How can an antibody grip a surface where acidic and basic side chains lie right beside hydrophobic ones? This site on a bacterial metal-binding protein poses that problem, since covering its nonpolar patches risks stripping water from nearby charges.

Target: MTSIHGHEVLTMMLSNGQSWTIDRLVAAIDEKFGREARFHTCSQEGMTARELVDFLAARGKFIPVEEGFVTHKSKICNH

Starting antibody Fv: VH: QVQLQQPGTELVNPGASLKMSCKTSGYTLTLLSTHWVKQTPGQGLEWIGAIYLASGKTSYSQKFKGKATLTTDTSSSTAYMQLSSLTSEDSAVYYCAREAQLDKMYWGQGTSVTVSS VL: QIVLTQSPSSLAVSVGEKVTLSCKSSQSLFDKDDNENMLAWYQQKSGRSPKLLLHWASERHSGVPDRFTGSGSGTDFTLTISSVKAEDLAVYYCQQKLNFTSTFGGGTKLEIK

Here is the predicted structure of the unmutated complex.
Amino acid sequence: MTSIHGHEVLTMMLSNGQSWTIDRLVAAIDEKFGREARFHTCSQEGMTARELVDFLAARGKFIPVEEGFVTHKSKICNH
Amino acid sequence: QVQLQQPGTELVNPGASLKMSCKTSGYTLTLLSTHWVKQTPGQGLEWIGAIYLASGKTSYSQKFKGKATLTTDTSSSTAYMQLSSLTSEDSAVYYCAREAQLDKMYWGQGTSVTVSS
Amino acid sequence: QIVLTQSPSSLAVSVGEKVTLSCKSSQSLFDKDDNENMLAWYQQKSGRSPKLLLHWASERHSGVPDRFTGSGSGTDFTLTISSVKAEDLAVYYCQQKLNFTSTFGGGTKLEIK
């Protein structure tokens, strides 16, 4: 069972410049990676999509904009 | 402008349960998590646990597993903590602290809980 | 369980003196995802809720005076007050927030002579 690195979610968020809400982001993750997918980072393993969103948010990866949030490629760890 | 509103005082009987609230009002960035902290008079801060907004995941200090239960109302800006099987050792001030985007951290003024003997 | 040990437990100093407060962690607080140490410092004055002074070991929160500086990494951390003012009378706590959990240190009570 393959675990997906959280940077792939950040990369997906950048794909066309759109802004996000938590619910829209989770839906997009589910569509791209499947609802049963698990996610990891350098420090965490076995996260659901929603747990990954909590993790990324707590680490300042989401930048608020007028309607929701975006990310920036500088927020992506190169591990 | 951003205010966290907690009940000021609660007087409760031993053995009862208490559910206290932490309501955020005013302009806010997206809230990310709510933490709860206990402080017995004249003593230090004890982290009870946290609840995270996107997943609803809860994390508890080992000392408070089985004592505290954290929930949120996803349709409102309100977080809750329930304390069960109250004893005099639960008499303390209980703070909520809510984390928002841009490293903002908001603290309530605390709920003073007294468990009557 | 990550234990934070603060020292000294209390001290009294005169206005203008330099103060150094220690926080030692039972485990490294260095986080590989952000290359930061996940440690915060709080000030609590009597009868008030805690106030965040620093996060990520050394980054001052908005509005915190320059006399408060944080240093250290891994397991050993220091809060320094370069020239104490009367208004600095408080208890100071360190807090870690690694891996969705948190703990506080036991606190250091700072008194002003």

Every structure and binding outcome here comes from computation, with nothing measured. Numbering is sequential along each chain. Antibody residues carry VH or VL, and the rest belong to the target. Each trial is compared with its parent, the best design so far.

What does VH Y52I do in CDR-H2? It is predicted to be very damaging. The tyrosine lies against helical D54, whereas isoleucine meets A57 and A58. The antibody shifts, gaining contacts with F62, I63 and F69, but VH A54 leaves I22. A branched side chain may be a poor substitute for a flat ring.

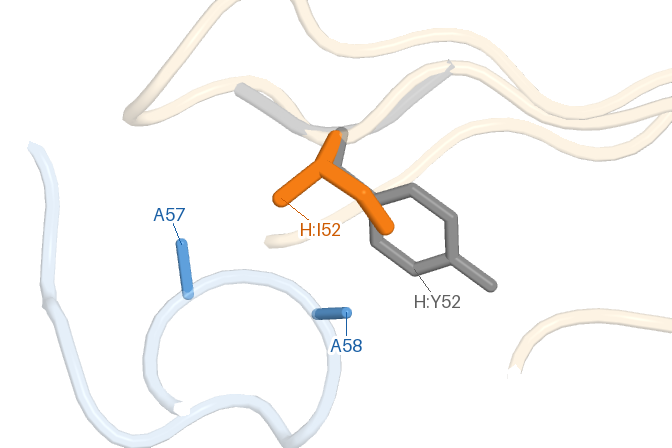
VH Y52I in the new pose, with the overlaid old side chain gray, the new one orange, and target A57 and A58 blue. Each close-up shows one of several predicted models, with close polar atoms joined by dashes; a bond that most other predictions lack is treated as absent in the text.

How does VH S55F fare with VH L102M in CDR-H3? The pair is computed to be highly unfavorable. The serine fits against R50 and E51 and hydrogen-bonds to D54, while the leucine touches P64. The variant has no reliable placement. Phenylalanine's bulk and missing hydroxyl are plausible causes, though neither mutation is tested alone.

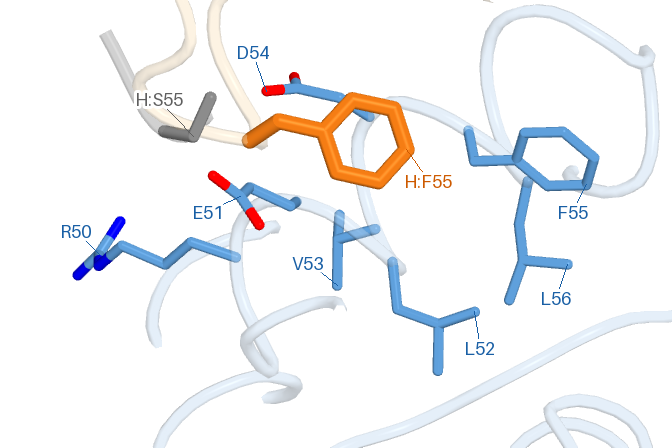
VH S55F overlaid on the parent's pose, near R50, E51 and D54.

What follows from VH L32W, VH A54K, VH K57N and VL K32V? A much weaker binder is expected, with no dependable binding geometry. In the parent, VH L32 touches A57 and VH A54 nestles against I22 and V53. Larger residues could crowd both spots, but their effects cannot be separated from the other mutations.

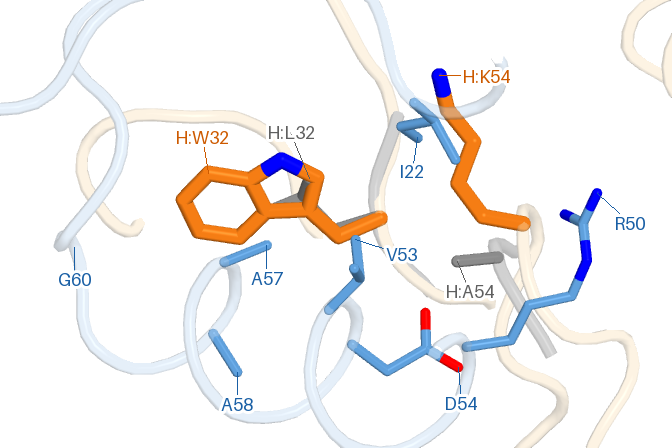
VH A54K and VH L32W on the parent's pose, near I22, V53 and A57.

Suppose VH L29Q and VH Y52I accompany VL D31S and VL D34S? This set is predicted to be severely damaging, and its placement is uncertain. Serines cannot replace the CDR-L1 salt bridges from VL D31 to R59 and from VL D34 to R59 and K61. However, VH Y52I could explain the result by itself.

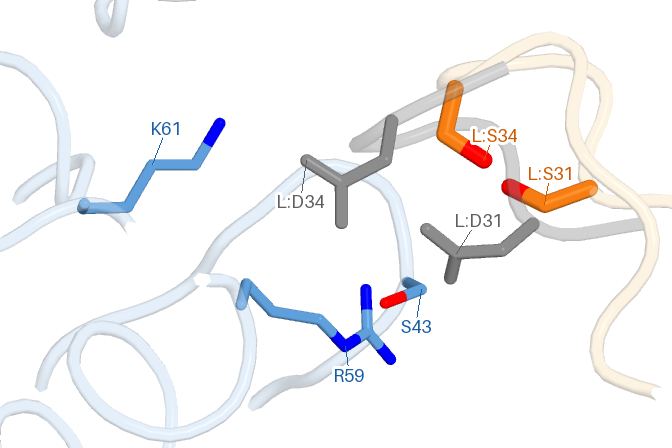
VL D31S and VL D34S on the parent's pose, with S43, R59 and K61.

What about VH S55R with VH K57Y? The computed effect is strongly unfavorable. Both original CDR-H2 residues touch E51, and the serine bonds to D54. Arginine might seem suited to these acids, but it may be too long or be repelled by R50. No trustworthy structure emerges to settle this.

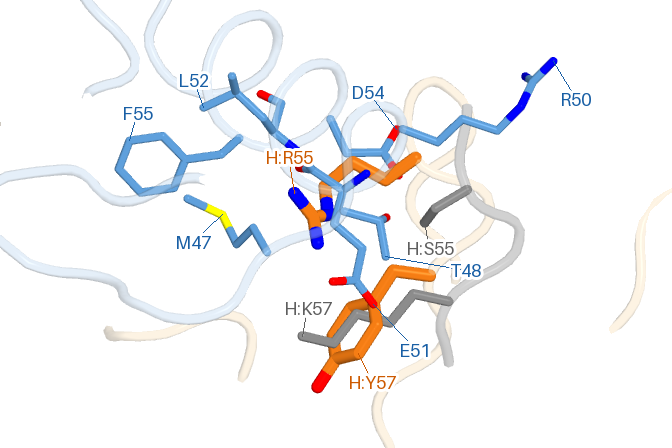
VH S55R and VH K57Y on the parent's pose, beside R50, E51 and D54.

How does VH Y52D compare with the parent? It is expected to be a far weaker binder and cannot be placed with confidence. The ring against D54 gives way to a short carboxylate, probably sacrificing packing while bringing like charges together.

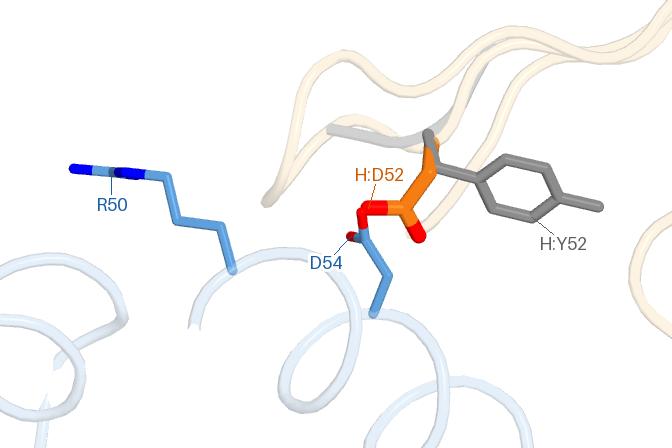
VH Y52D on the parent's pose, near R50 and D54.

And VH Y52F? This mutation is predicted to be advantageous, making the variant the new parent. The ring stays against D54 and VH L53 gains contact with I22, although VH L102 leaves P64. Dropping the hydroxyl while keeping the ring may let CDR-H2 settle differently.

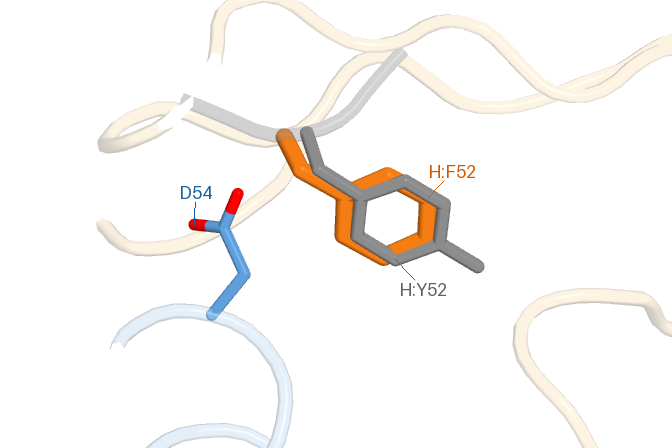
VH Y52F beside D54.

What comes of VH L31Y, VH A100P, VH Q101S and VL N35K? Together they are computed to be favorable, and all carry forward. In CDR-H3, the proline grazes F62, and the serine trades glutamine's P64 contact for a faint one with G60. Neither VH Y31 nor VL K35 engages the target steadily. A salt bridge appears between VL D33 and R59, so the benefit may be indirect.

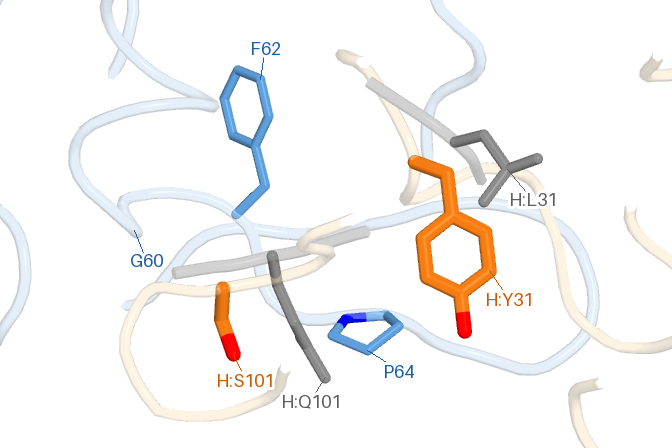
VH L31Y and VH Q101S with G60, F62 and P64.

What is the effect of VH Y27V in CDR-H1? It is predicted to be tolerated without gain, so the parent stays. Tyrosine only brushes E66 and E67, and valine makes no lasting contact, suggesting there is little to lose at this edge.

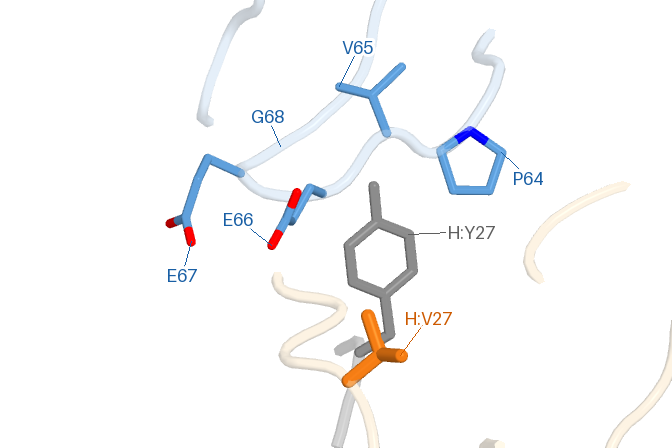
VH Y27V near the target stretch from P64 to G68.

What happens with VH F52L? The result is expected to be a much weaker binder. Leucine still touches D54 and also reaches A57 and A58, but the bridge from VL D33 to R59 disappears. As with isoleucine, hydrophobicity seems insufficient without the aromatic shape.

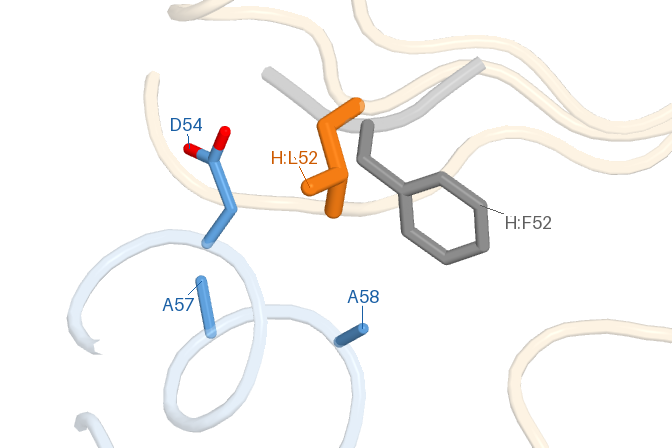
VH F52L with D54, A57 and A58, the parent overlaid on the new pose.

How do VH A54W, VH K57N, VL N99S and VL F100H act together? They are computed to be very unfavorable. Tryptophan keeps touching I22 and R50 but loses alanine's backbone hydrogen bonds to R50 and D54. Asparagine exchanges a salt bridge with E51 for a hydrogen bond to D54. In CDR-L3, histidine gives up phenylalanine's packing against D54 and F55. The antibody shifts, apparently loosening both chains' hold on the helix.

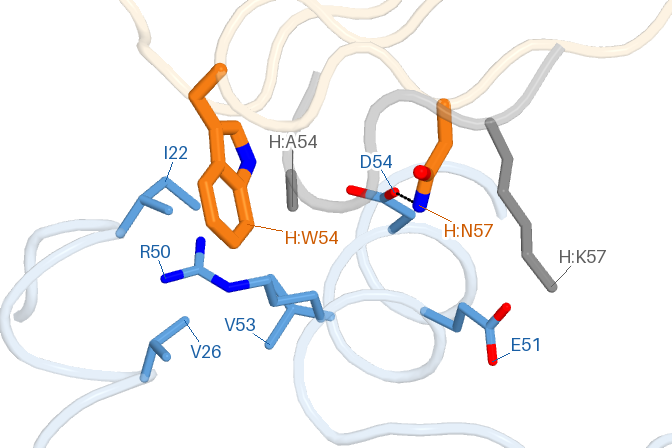
VH A54W and VH K57N near I22, R50, E51 and D54, the parent overlaid on the new pose.

Where do VH L29I, VH L32E, VH L53G and VL D34Q lead? The combination is predicted to be highly damaging and yields no convincing complex. Glycine removes the side chain covering I22, and glutamine removes the charge paired with K61. Either could matter, as could the new glutamate, although VH L29 and VH L32 have no steady contacts in this parent.

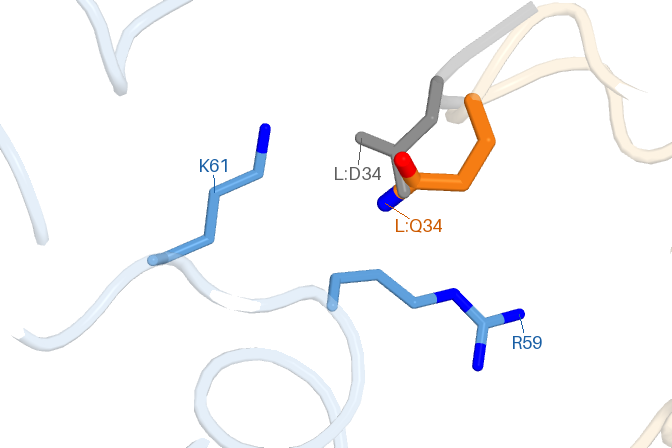
VL D34Q with R59 and K61.

What does the reversal VH F52Y do? It is computed to be neutral, and phenylalanine stays. Either ring lies against D54, and VH L29 regains P64. The ring evidently matters more than the hydroxyl, whose effect seems to depend on the surrounding sequence.

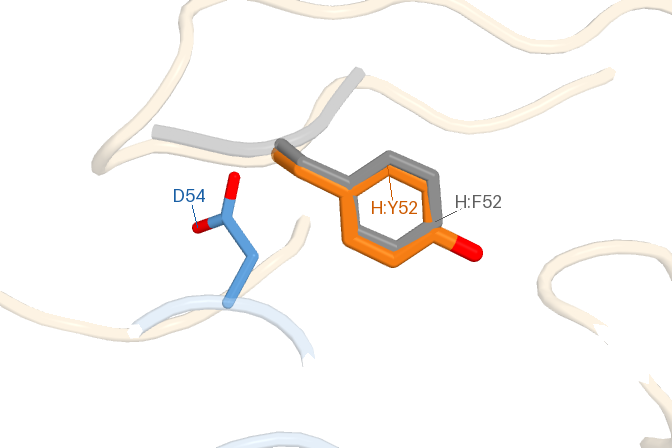
VH F52Y beside D54.

What if VH T30P is paired with VL M38V? This variant is expected to be a stronger binder and becomes the parent. In CDR-H1, proline rests against F69, which threonine only skims, while valine, like methionine, hardly reaches R59. The antibody repositions: VH Y31 hydrogen-bonds to the F62 backbone, the backbones of VH L102 and A58 pair, and VL D31 meets C42, though VL D33 loses its bond to T41. Proline may stiffen its loop helpfully, but neither mutation is isolated.

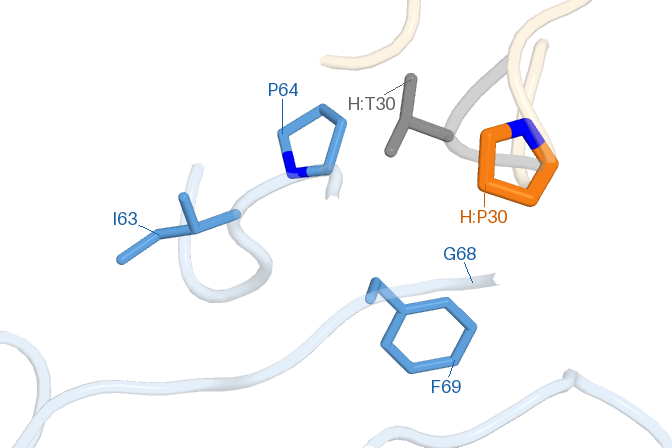
VH T30P with I63, P64, G68 and F69.

How does VH L53K fare alongside VH D103E? The pair is predicted to be tolerated, with no gain to carry forward. Lysine preserves the backbone bond to D54 and the I22 contact, presumably using its hydrocarbon stem for the latter. Neither acid at VH 103 steadily engages the target. VH Y31 loses its F62 hydrogen bond and P64 contact without evident cost.

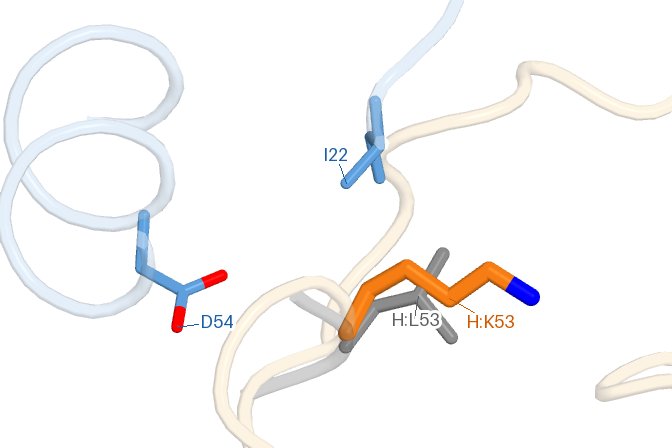
VH L53K with I22 and D54.

And VH L53K alongside VH L102I? Predicted binding is about the same, so the parent stands. The bonds to D54 and A58 survive, probably because they use backbone atoms. Lysine now leaves I22, and VH Y31 suffers the same losses as before. The contacts do not explain why this costs so little.

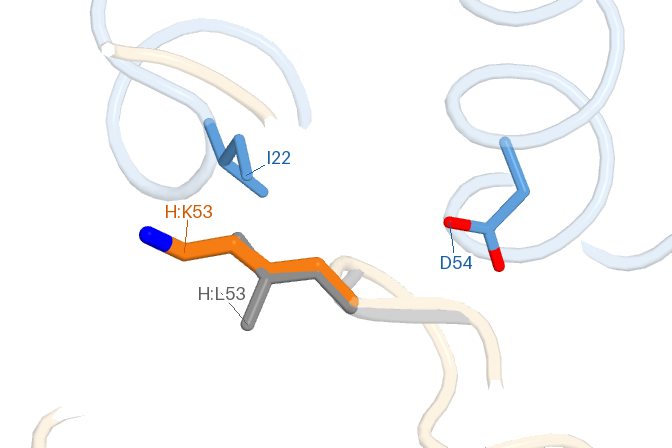
VH L53K shown near I22 and D54.

The best design overall comes from the VH T30P and VL M38V trial and is expected to be a far stronger binder than the start. It also carries VH L31Y, VH Y52F, VH A100P, VH Q101S and VL N35K.

Final design: VH: QVQLQQPGTELVNPGASLKMSCKTSGYTLPYLSTHWVKQTPGQGLEWIGAIFLASGKTSYSQKFKGKATLTTDTSSSTAYMQLSSLTSEDSAVYYCAREPSLDKMYWGQGTSVTVSS VL: QIVLTQSPSSLAVSVGEKVTLSCKSSQSLFDKDDKENVLAWYQQKSGRSPKLLLHWASERHSGVPDRFTGSGSGTDFTLTISSVKAEDLAVYYCQQKLNFTSTFGGGTKLEIK

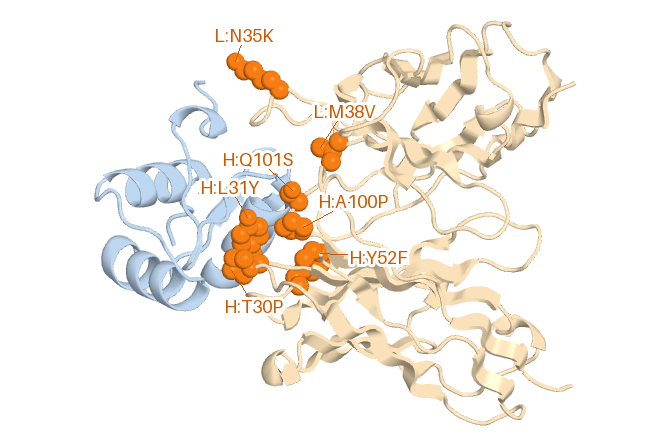
The final complex, with the target pale blue, the antibody pale orange, and side chains that differ from the start as orange spheres.

What, then, does this target want? Against the helix bearing D54, the predictions favor an aromatic ring at VH 52, the preference best supported by single mutations. Combined mutations suggest keeping VH A54 and VH S55 small, so that backbone and hydroxyl can hydrogen-bond to the helix, and keeping VL F100 against F55. In the final model, VH L53 covers I22, VH P30 and VH Y31 cover the hydrophobic loop around F69, and the acidic VL D31 and VL D34 pair with R59, the latter also with K61. The predictions argue against aliphatic or acidic residues at VH 52 and, less directly, against bulk at VH 54 and VH 55 or neutralizing those CDR-L1 acids.